The binder covers a mostly helical face of a UBA domain-containing protein from seed plants (Spermatophyta). On this face, a methionine and a loop bearing two phenylalanines lie beside a helix offering valine and leucine, with charged and polar side chains around the edges.

Target sequence: MVTPLLSHPTLFLSRSNEPPKQLYASQLSRLQEMGFFDTQENVIALITTSGNVHAAVERLLGNSDQ

The starting binder is an antibody Fv: VH: QVQLQQPGAELVKPGASVRLSCKASGYTLTSYSFYWVRQRPGQGLQSIGGINTETGVTNFNERFKTKATLTVDKSSSIAYLQLNSLTSEDSAVYYCTRWEFGTRDTLVSYWGQGTLVTVSA VL: DIQMTQTTSSLSASLGDRVTISCRASQDIYKFVNWYQQKPDGTVKLLIYYASRLQSGVSSRFSGSGSGTDYSLTIKNLEQEDIATYFCQQIESAPRTFGGGTKLEIK

Co-folded model of the target and the binder:
Amino acid sequence: MVTPLLSHPTLFLSRSNEPPKQLYASQLSRLQEMGFFDTQENVIALITTSGNVHAAVERLLGNSDQ
Amino acid sequence: QVQLQQPGAELVKPGASVRLSCKASGYTLTSYSFYWVRQRPGQGLQSIGGINTETGVTNFNERFKTKATLTVDKSSSIAYLQLNSLTSEDSAVYYCTRWEFGTRDTLVSYWGQGTLVTVSA
Amino acid sequence: DIQMTQTTSSLSASLGDRVTISCRASQDIYKFVNWYQQKPDGTVKLLIYYASRLQSGVSSRFSGSGSGTDYSLTIKNLEQEDIATYFCQQIESAPRTFGGGTKLEIK
């Protein structure tokens, strides 16, 4: 039985088990300076966008939830 | 309701220091940053800097890096701006402002009424 | 520091007009621009954030647009209450910086 690989098909050269808050520390600081103060939501947005701050902001501003 | 309360005026002598206060009151989610803005008579708004209330980290407009010190008393919800070595060029209205993280489709900004600082011999 | 330039320092227009106020950043700010209204009594109000998003409670006569380094605020159907000075502010990087302001007067 072949165990499927984790969702990371690309080779990582960095510390792979670092917590997301440490991995994205600089991006989190930038999001806070921009006015996004919910750390949990910020971490999720950064994970989803692979650390791209501007893409994370687009996600955080999101669709209107009318 | 969230309010930012500032003293109305301060009269100080050249060369002195002054510490301006900004008290946040009312029910709200925890705010993470206070920002300070200066407006000299007949002129536009100048950003001084801000302080993150959670971490204490500050940022300053280059012009104010040696002029200003920002602190916060988190337990009382008071932010402070200290201005040093005052000259007549420091005579201005000083506003504090706070940003509140709201829902995803709003970013709420609160402004104090401003403190008029007059530097006069 | 990122510089914000509002080349028009004052505008004069008539009631019912449409006006556009421009703001240019010294580098790309990725739509991280706010627009503020300062009434003659000194009261400051956020109108627009993230270049084009209308703040809650602000009239839909106000709109914002732009990208990159060039941004604008448009006010349609000018009313007497729109007499104010309008400021752009970038929040892309610390320290936050304002444009010089554009004073709007009604003829």

Every structure and every effect on binding described here is a computational prediction, not a measurement. Numbering is sequential along each chain. Binder residues are marked VH or VL, and unmarked residues belong to the target. Each trial is compared with the baseline, the best design up to that point.

## Trial 1: VL 53

Problem: What does VL R53T, in CDR-L2, do to the starting design?

Solution: It ranks lower. VL Arg53 lies against Leu61 and hydrogen-bonds to its backbone. Threonine is probably too short to do the same, though the variant cannot be placed reliably enough to tell.

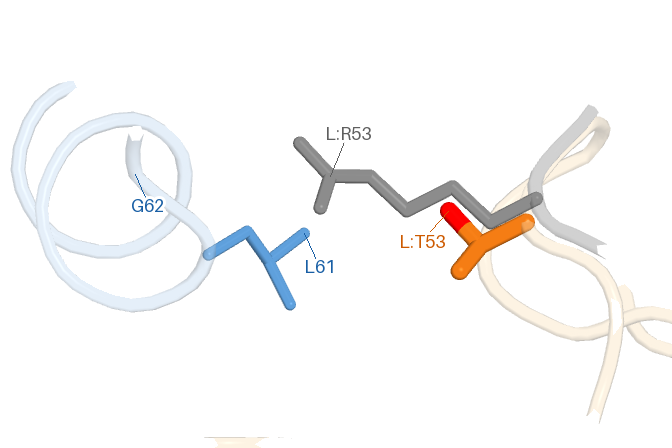
VL R53T near Leu61 and Gly62, with the variant laid onto the earlier pose; in close-ups the old side chain is gray, the new one orange and target residues blue. The close-ups each come from a single predicted structure, whose polar contacts are dashed; the description keeps to bonds found in a majority of the models.

## Trial 2: VH 32 and 33

Problem: How do VH Y32F and VH S33I fare together in CDR-H1?

Solution: The pair ranks higher and becomes the baseline. Both positions keep touching Phe37 and now reach Gln32. VH Ile33 also meets Glu33, whose backbone gains a hydrogen bond from VH Tyr35. The added nonpolar surface plausibly improves the fit, but this trial cannot divide the credit.

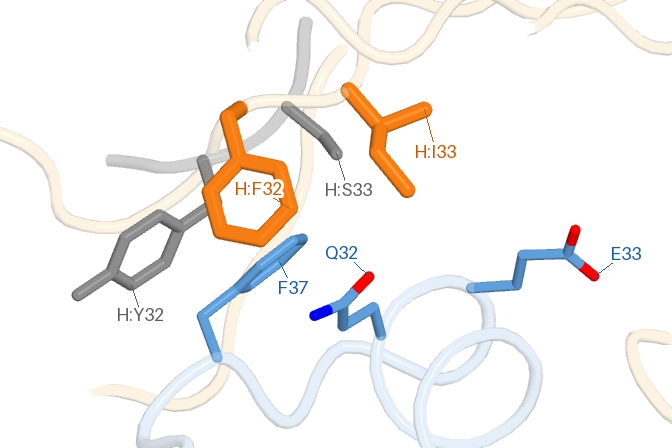
VH S33I and VH Y32F with Gln32, Glu33 and Phe37.

## Trial 3: VL 53 and 91

Problem: What follows from VL R53F combined with VL I91V in CDR-L3?

Solution: The design ranks lower, and its pose is uncertain. In this baseline VL Arg53 touches Leu61 and forms a salt bridge with Asp65, which phenylalanine cannot do. VL Ile91 only grazes Met34, and valine is shorter still. Either replacement could be responsible.

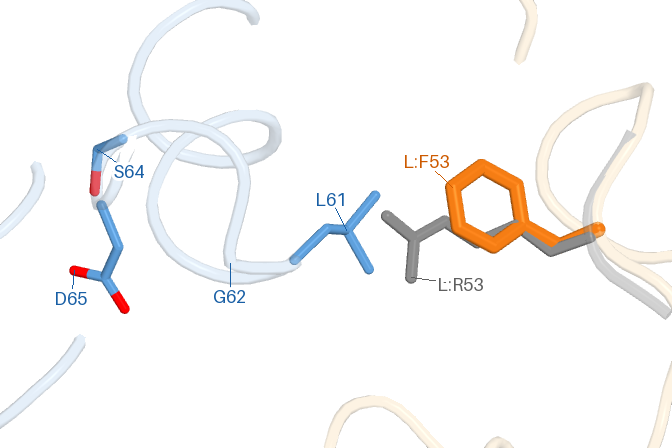
VL R53F with Leu61, Gly62, Ser64 and Asp65.

## Trial 4: VH 101

Problem: Does adding a hydroxyl in CDR-H3, through VH F101Y, matter?

Solution: The rank is about the same, so the baseline stays. Both rings rest against Gly35, Phe36 and Leu61, and the backbone hydrogen bond to Gly35 persists. The hydroxyl appears tolerated but unused.

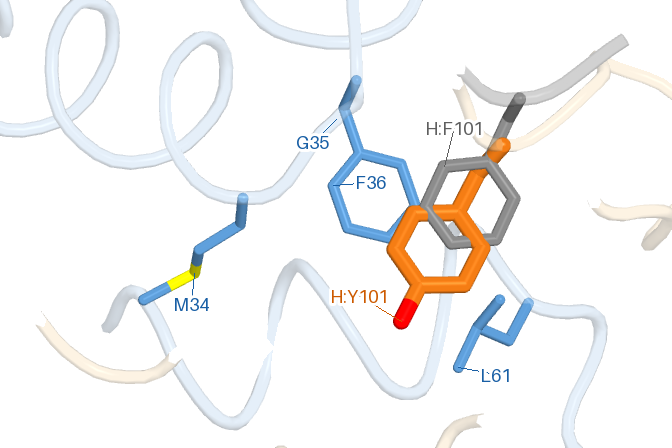
VH F101Y with Met34, Gly35, Phe36 and Leu61.

## Trial 5: VH 31 and VL 53

Problem: What happens with VH S31F in CDR-H1 plus VL R53I?

Solution: This combination ranks lower. VH Ser31 borders Phe37, where a ring might either stack or crowd, and isoleucine cannot keep the salt bridge from VL Arg53 to Asp65. No dependable pose emerges to separate these effects.

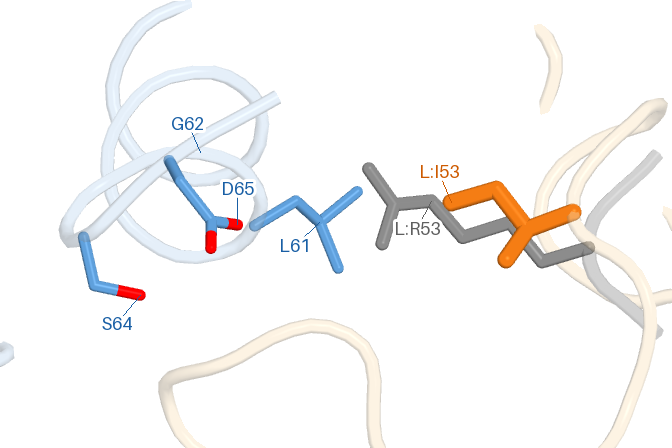
VL R53I with Leu61, Gly62, Ser64 and Asp65.

## Trial 6: CDR-H3 and CDR-L2

Problem: Where do VH F101L, VH D105E, VL Y50W and VL R53F leave the design?

Solution: It ranks far lower, with no trustworthy pose. In the baseline, VH Phe101, VL Tyr50 and VL Arg53 all converge on Leu61, while VH Asp105 touches Ser64. VL Tyr50 also covers Val57 and hydrogen-bonds to Glu58. Reshaping so much around Leu61 may explain the drop, but no single replacement can be blamed.

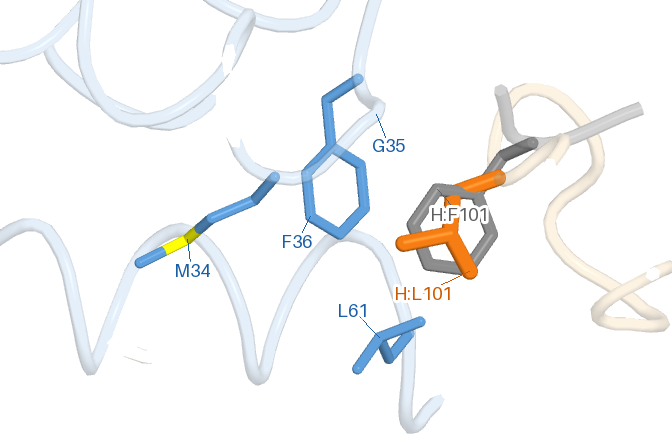
VH F101L with Met34, Gly35, Phe36 and Leu61.

## Trial 7: VH 32

Problem: What is the effect of trading a ring for a branched chain with VH F32L?

Solution: The rank hardly moves, and the baseline stands. Leucine loses the touch on Gln32 but keeps Phe37, suggesting that an aromatic ring is not essential here.

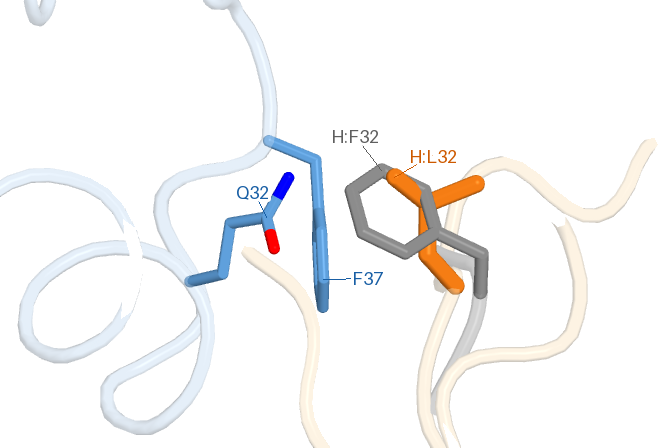
VH F32L with Gln32 and Phe37.

## Trial 8: CDR-H1, CDR-L1 and CDR-L3

Problem: How does a design with VH I33L, VH Y35P, VL Y30G and VL I91V compare?

Solution: It ranks lower, and its placement is unclear. Proline cannot supply the hydrogen bond from VH Tyr35 to the Glu33 backbone, and glycine removes the VL Tyr30 ring from His54. The other replacements alter side chains next to Phe37 and Met34. Any of these could contribute.

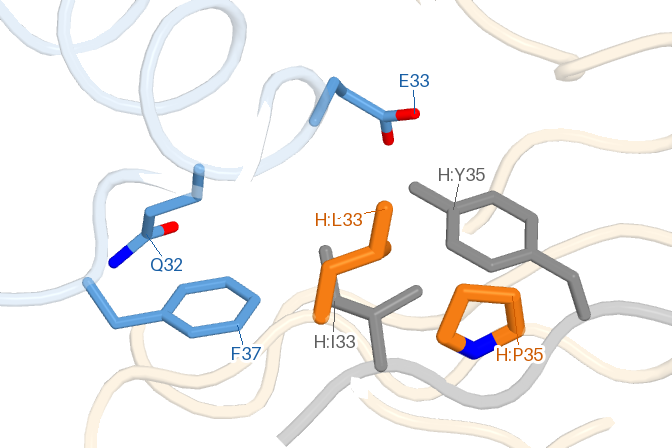
VH I33L and VH Y35P with Gln32, Glu33 and Phe37.

## Trial 9: VL 91

Problem: What does a larger side chain in CDR-L3, VL I91F, bring?

Solution: It ranks higher and is carried forward. Where isoleucine merely brushes Met34, phenylalanine sits against it, and methionine's flexible, sulfur-bearing chain generally suits an aromatic neighbor. Glu33 also gains hydrogen bonds from VH Tyr35 and VH Asn59 and contact with VL Ala94, although VL Tyr50 loses Val57. Better filling beside Met34 is the likely cause.

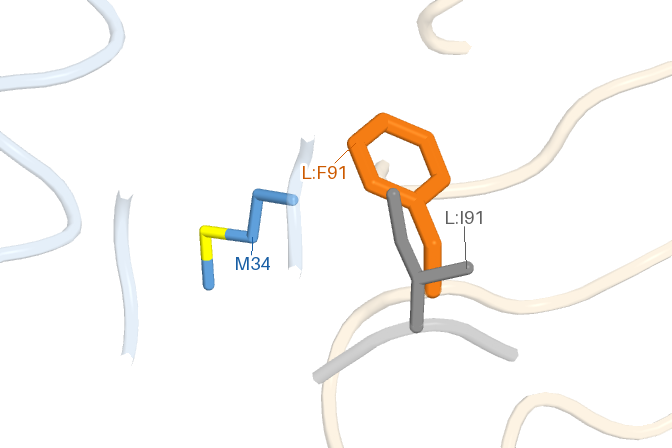
VL I91F with Met34.

## Trial 10: VL 32

Problem: What about a smaller side chain in CDR-L1, VL F32L?

Solution: This design ranks higher and takes over as the baseline. Phenylalanine touches Met34, His54 and Val57, whereas leucine keeps only Met34. VL Tyr50 regains Val57, and VH Tyr35 loses its newer hydrogen bond to Glu33. The contacts alone do not explain the gain; leucine may leave more room now that VL Phe91 also meets Met34.

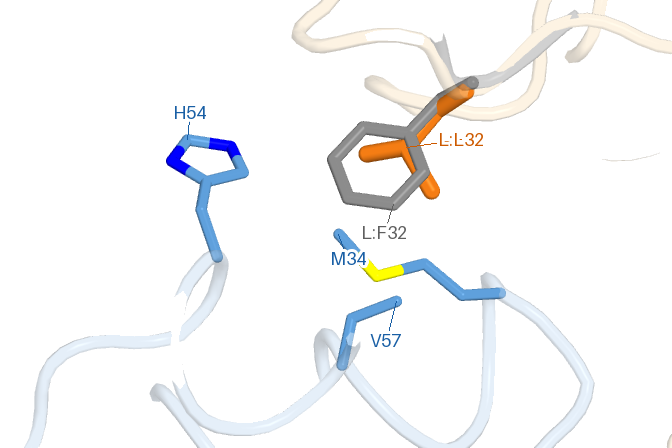
VL F32L with Met34, His54 and Val57.

## Trial 11: VH 33 and VL 96

Problem: How do two tyrosines, VH I33Y and VL R96Y, perform?

Solution: They rank about level with the baseline and are not kept. VH Tyr33 retains Glu33 but trades Phe37 for Gln32. VL Arg96, in CDR-L3, hydrogen-bonds to the backbone of Glu33 and Met34, while its replacement simply leans on Glu33. New hydrogen bonds, from VH Trp99 to the Met34 backbone and from the VL Glu92 backbone to Arg30, may compensate.

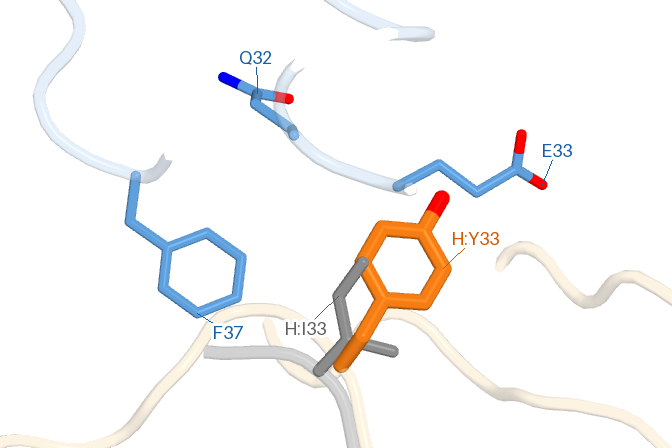
VH I33Y with Gln32, Glu33 and Phe37.

## Trial 12: VH 103

Problem: What comes of placing a positive charge in CDR-H3 with VH T103R?

Solution: The rank is essentially unchanged, as is the baseline. Threonine makes no lasting contact, and arginine only skims Asp38 without forming a salt bridge.

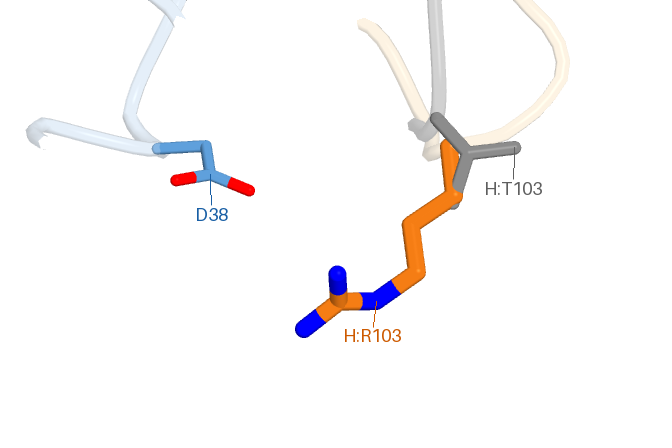
VH T103R with Asp38.

## Trial 13: VH 104

Problem: And what if the neighboring charge is removed with VH R104A?

Solution: Again the rank holds, and the baseline remains. Neither arginine nor alanine engages the target consistently, so this side chain seems to contribute little.

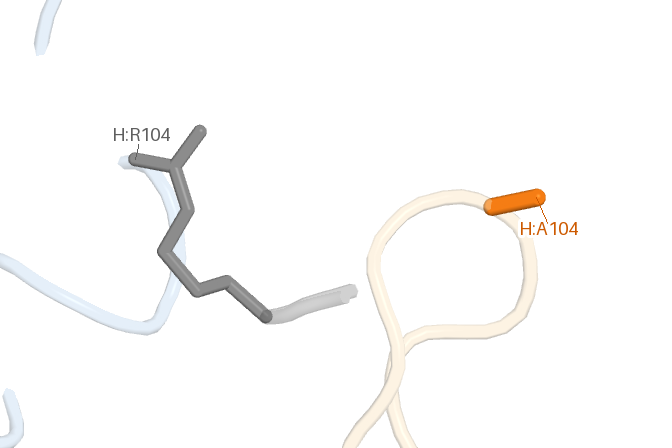
VH R104A with the old binder laid onto the new pose and no target residue close enough to draw.

## Trial 14: VH 32

Problem: What does restoring the original tyrosine, VH F32Y, do?

Solution: It ranks much the same and is set aside. Either ring contacts Phe37, which VH Ser31 now touches too. This hints that VH S33I mattered more in trial 2, although the surrounding design has since changed.

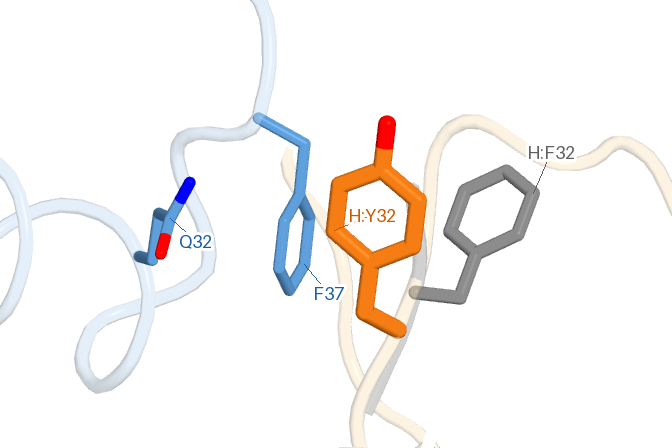
VH F32Y with Gln32 and Phe37.

## Trial 15: VL 91

Problem: With VL Leu32 in place, how does the reversal VL F91I fare?

Solution: The reversal ranks lower. Contact with Met34 dwindles to a graze, and new contacts of VH Ser31 with Phe37 and VH Phe32 with Gln32 evidently do not make up for it. This agrees with trial 9 in favoring the ring.

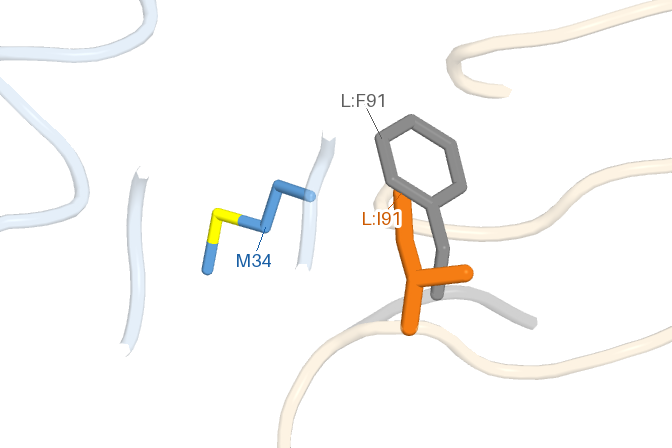
VL F91I with Met34.

## Trial 16: VH 33 and 101

Problem: What results from VH I33A together with VH F101I?

Solution: The pair ranks lower. VH Ala33 keeps Phe37 but loses Glu33. VH Ile101 keeps Phe36 but gives up Leu61 and Gly35, including the backbone hydrogen bond. Both smaller side chains cover less of the target, so either may account for the decline.

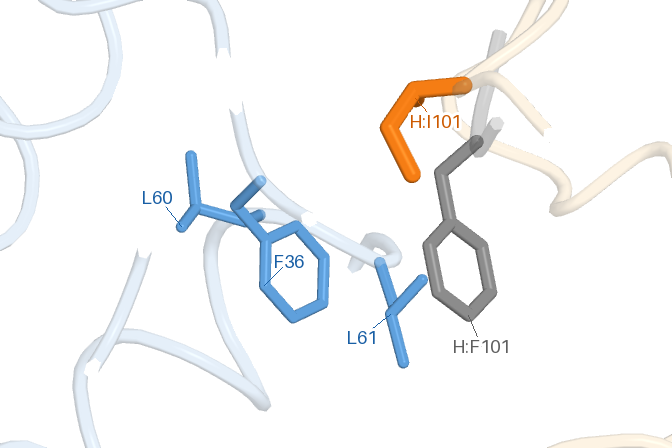
VH F101I with Phe36, Leu60 and Leu61, the old binder laid onto the new pose.

## Trial 17: VH 35

Problem: Does removing a hydroxyl with VH Y35F make a difference?

Solution: The two designs rank about equally, so tyrosine stays. Phenylalanine loses the hydrogen bond to the Glu33 backbone and has no regular target contact, while VH Ser31 picks up Phe37. That bond appears dispensable.

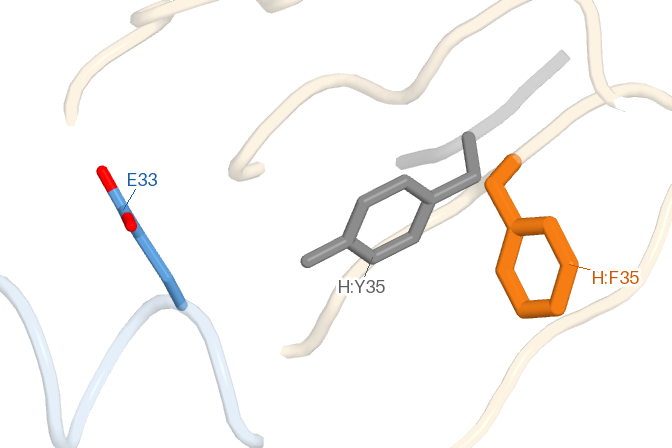
VH Y35F with Glu33.

## Trial 18: CDR-H3 and CDR-L3

Problem: What is the joint effect of VH T103R, VH D105G, VL E92D and VL S93R?

Solution: The set ranks higher and becomes the baseline. VL Asp92 keeps glutamate's salt bridge to Arg30 and hydrogen bond to His54, and adds a backbone hydrogen bond to Arg30. Unlike serine, VL Arg93 lies against Arg30, despite their like charges. VH Gly105 just reaches Leu61, while VH Arg103 makes no stable contact. Elsewhere, VH Ile33 meets Gln32 and VH Phe101 meets Met34.

A closer fit around Arg30 and Met34 may explain the gain. VH T103R changed little alone, and the other replacements are not isolated.

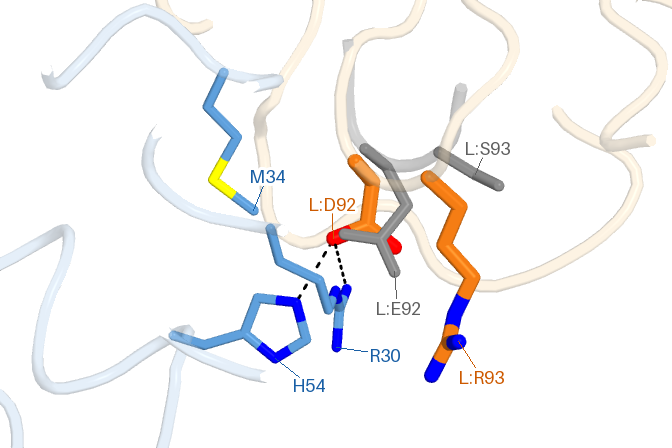
VL E92D and VL S93R with Arg30, Met34 and His54.

## The resulting design

The best design overall is that of trial 18: VH: QVQLQQPGAELVKPGASVRLSCKASGYTLTSFIFYWVRQRPGQGLQSIGGINTETGVTNFNERFKTKATLTVDKSSSIAYLQLNSLTSEDSAVYYCTRWEFGRRGTLVSYWGQGTLVTVSA VL: DIQMTQTTSSLSASLGDRVTISCRASQDIYKLVNWYQQKPDGTVKLLIYYASRLQSGVSSRFSGSGSGTDYSLTIKNLEQEDIATYFCQQFDRAPRTFGGGTKLEIK

It carries VH Y32F, S33I, T103R and D105G, with VL F32L, I91F, E92D and S93R. It ranks far higher than the start, and its interface is predicted with confidence.

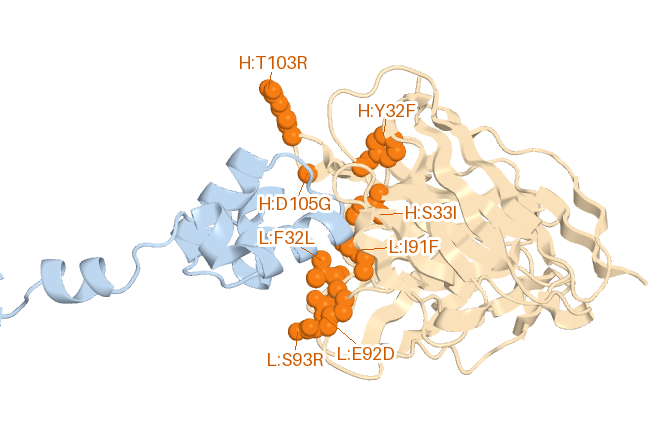
The whole final complex, with the target pale blue, the binder pale orange and side chains that differ from the start as orange spheres.

## What this target wants

The predictions favor a well-fitted nonpolar center around Met34, with phenylalanine at VL 91 and the smaller leucine at VL 32. An aromatic at VH 101, phenylalanine or tyrosine, spans Gly35, Phe36 and Leu61. Near Phe37, isoleucine serves at VH 33, while VH 32 accepts phenylalanine, tyrosine or leucine.

Around that center, the favored design keeps VL Arg53 at Leu61, VL Tyr50 along Val57, Glu58 and Leu61, and VL Tyr30 against His54. It pairs VL Lys31 with Glu58 and an acidic VL 92 with Arg30, though these pairings are never removed as a test. VL Arg96 hydrogen-bonds to the backbone of Glu33 and Met34, but may be replaceable. VH 103, VH 104 and the hydroxyl of VH Tyr35 appear to matter little individually.

The predictions argue against replacing VL Arg53, since every variant lacking it ranks lower, although only threonine is tested alone. They also discourage returning VL 91 to isoleucine, shrinking VH 33 and VH 101 together, and rebuilding several contacts around Leu61 at once.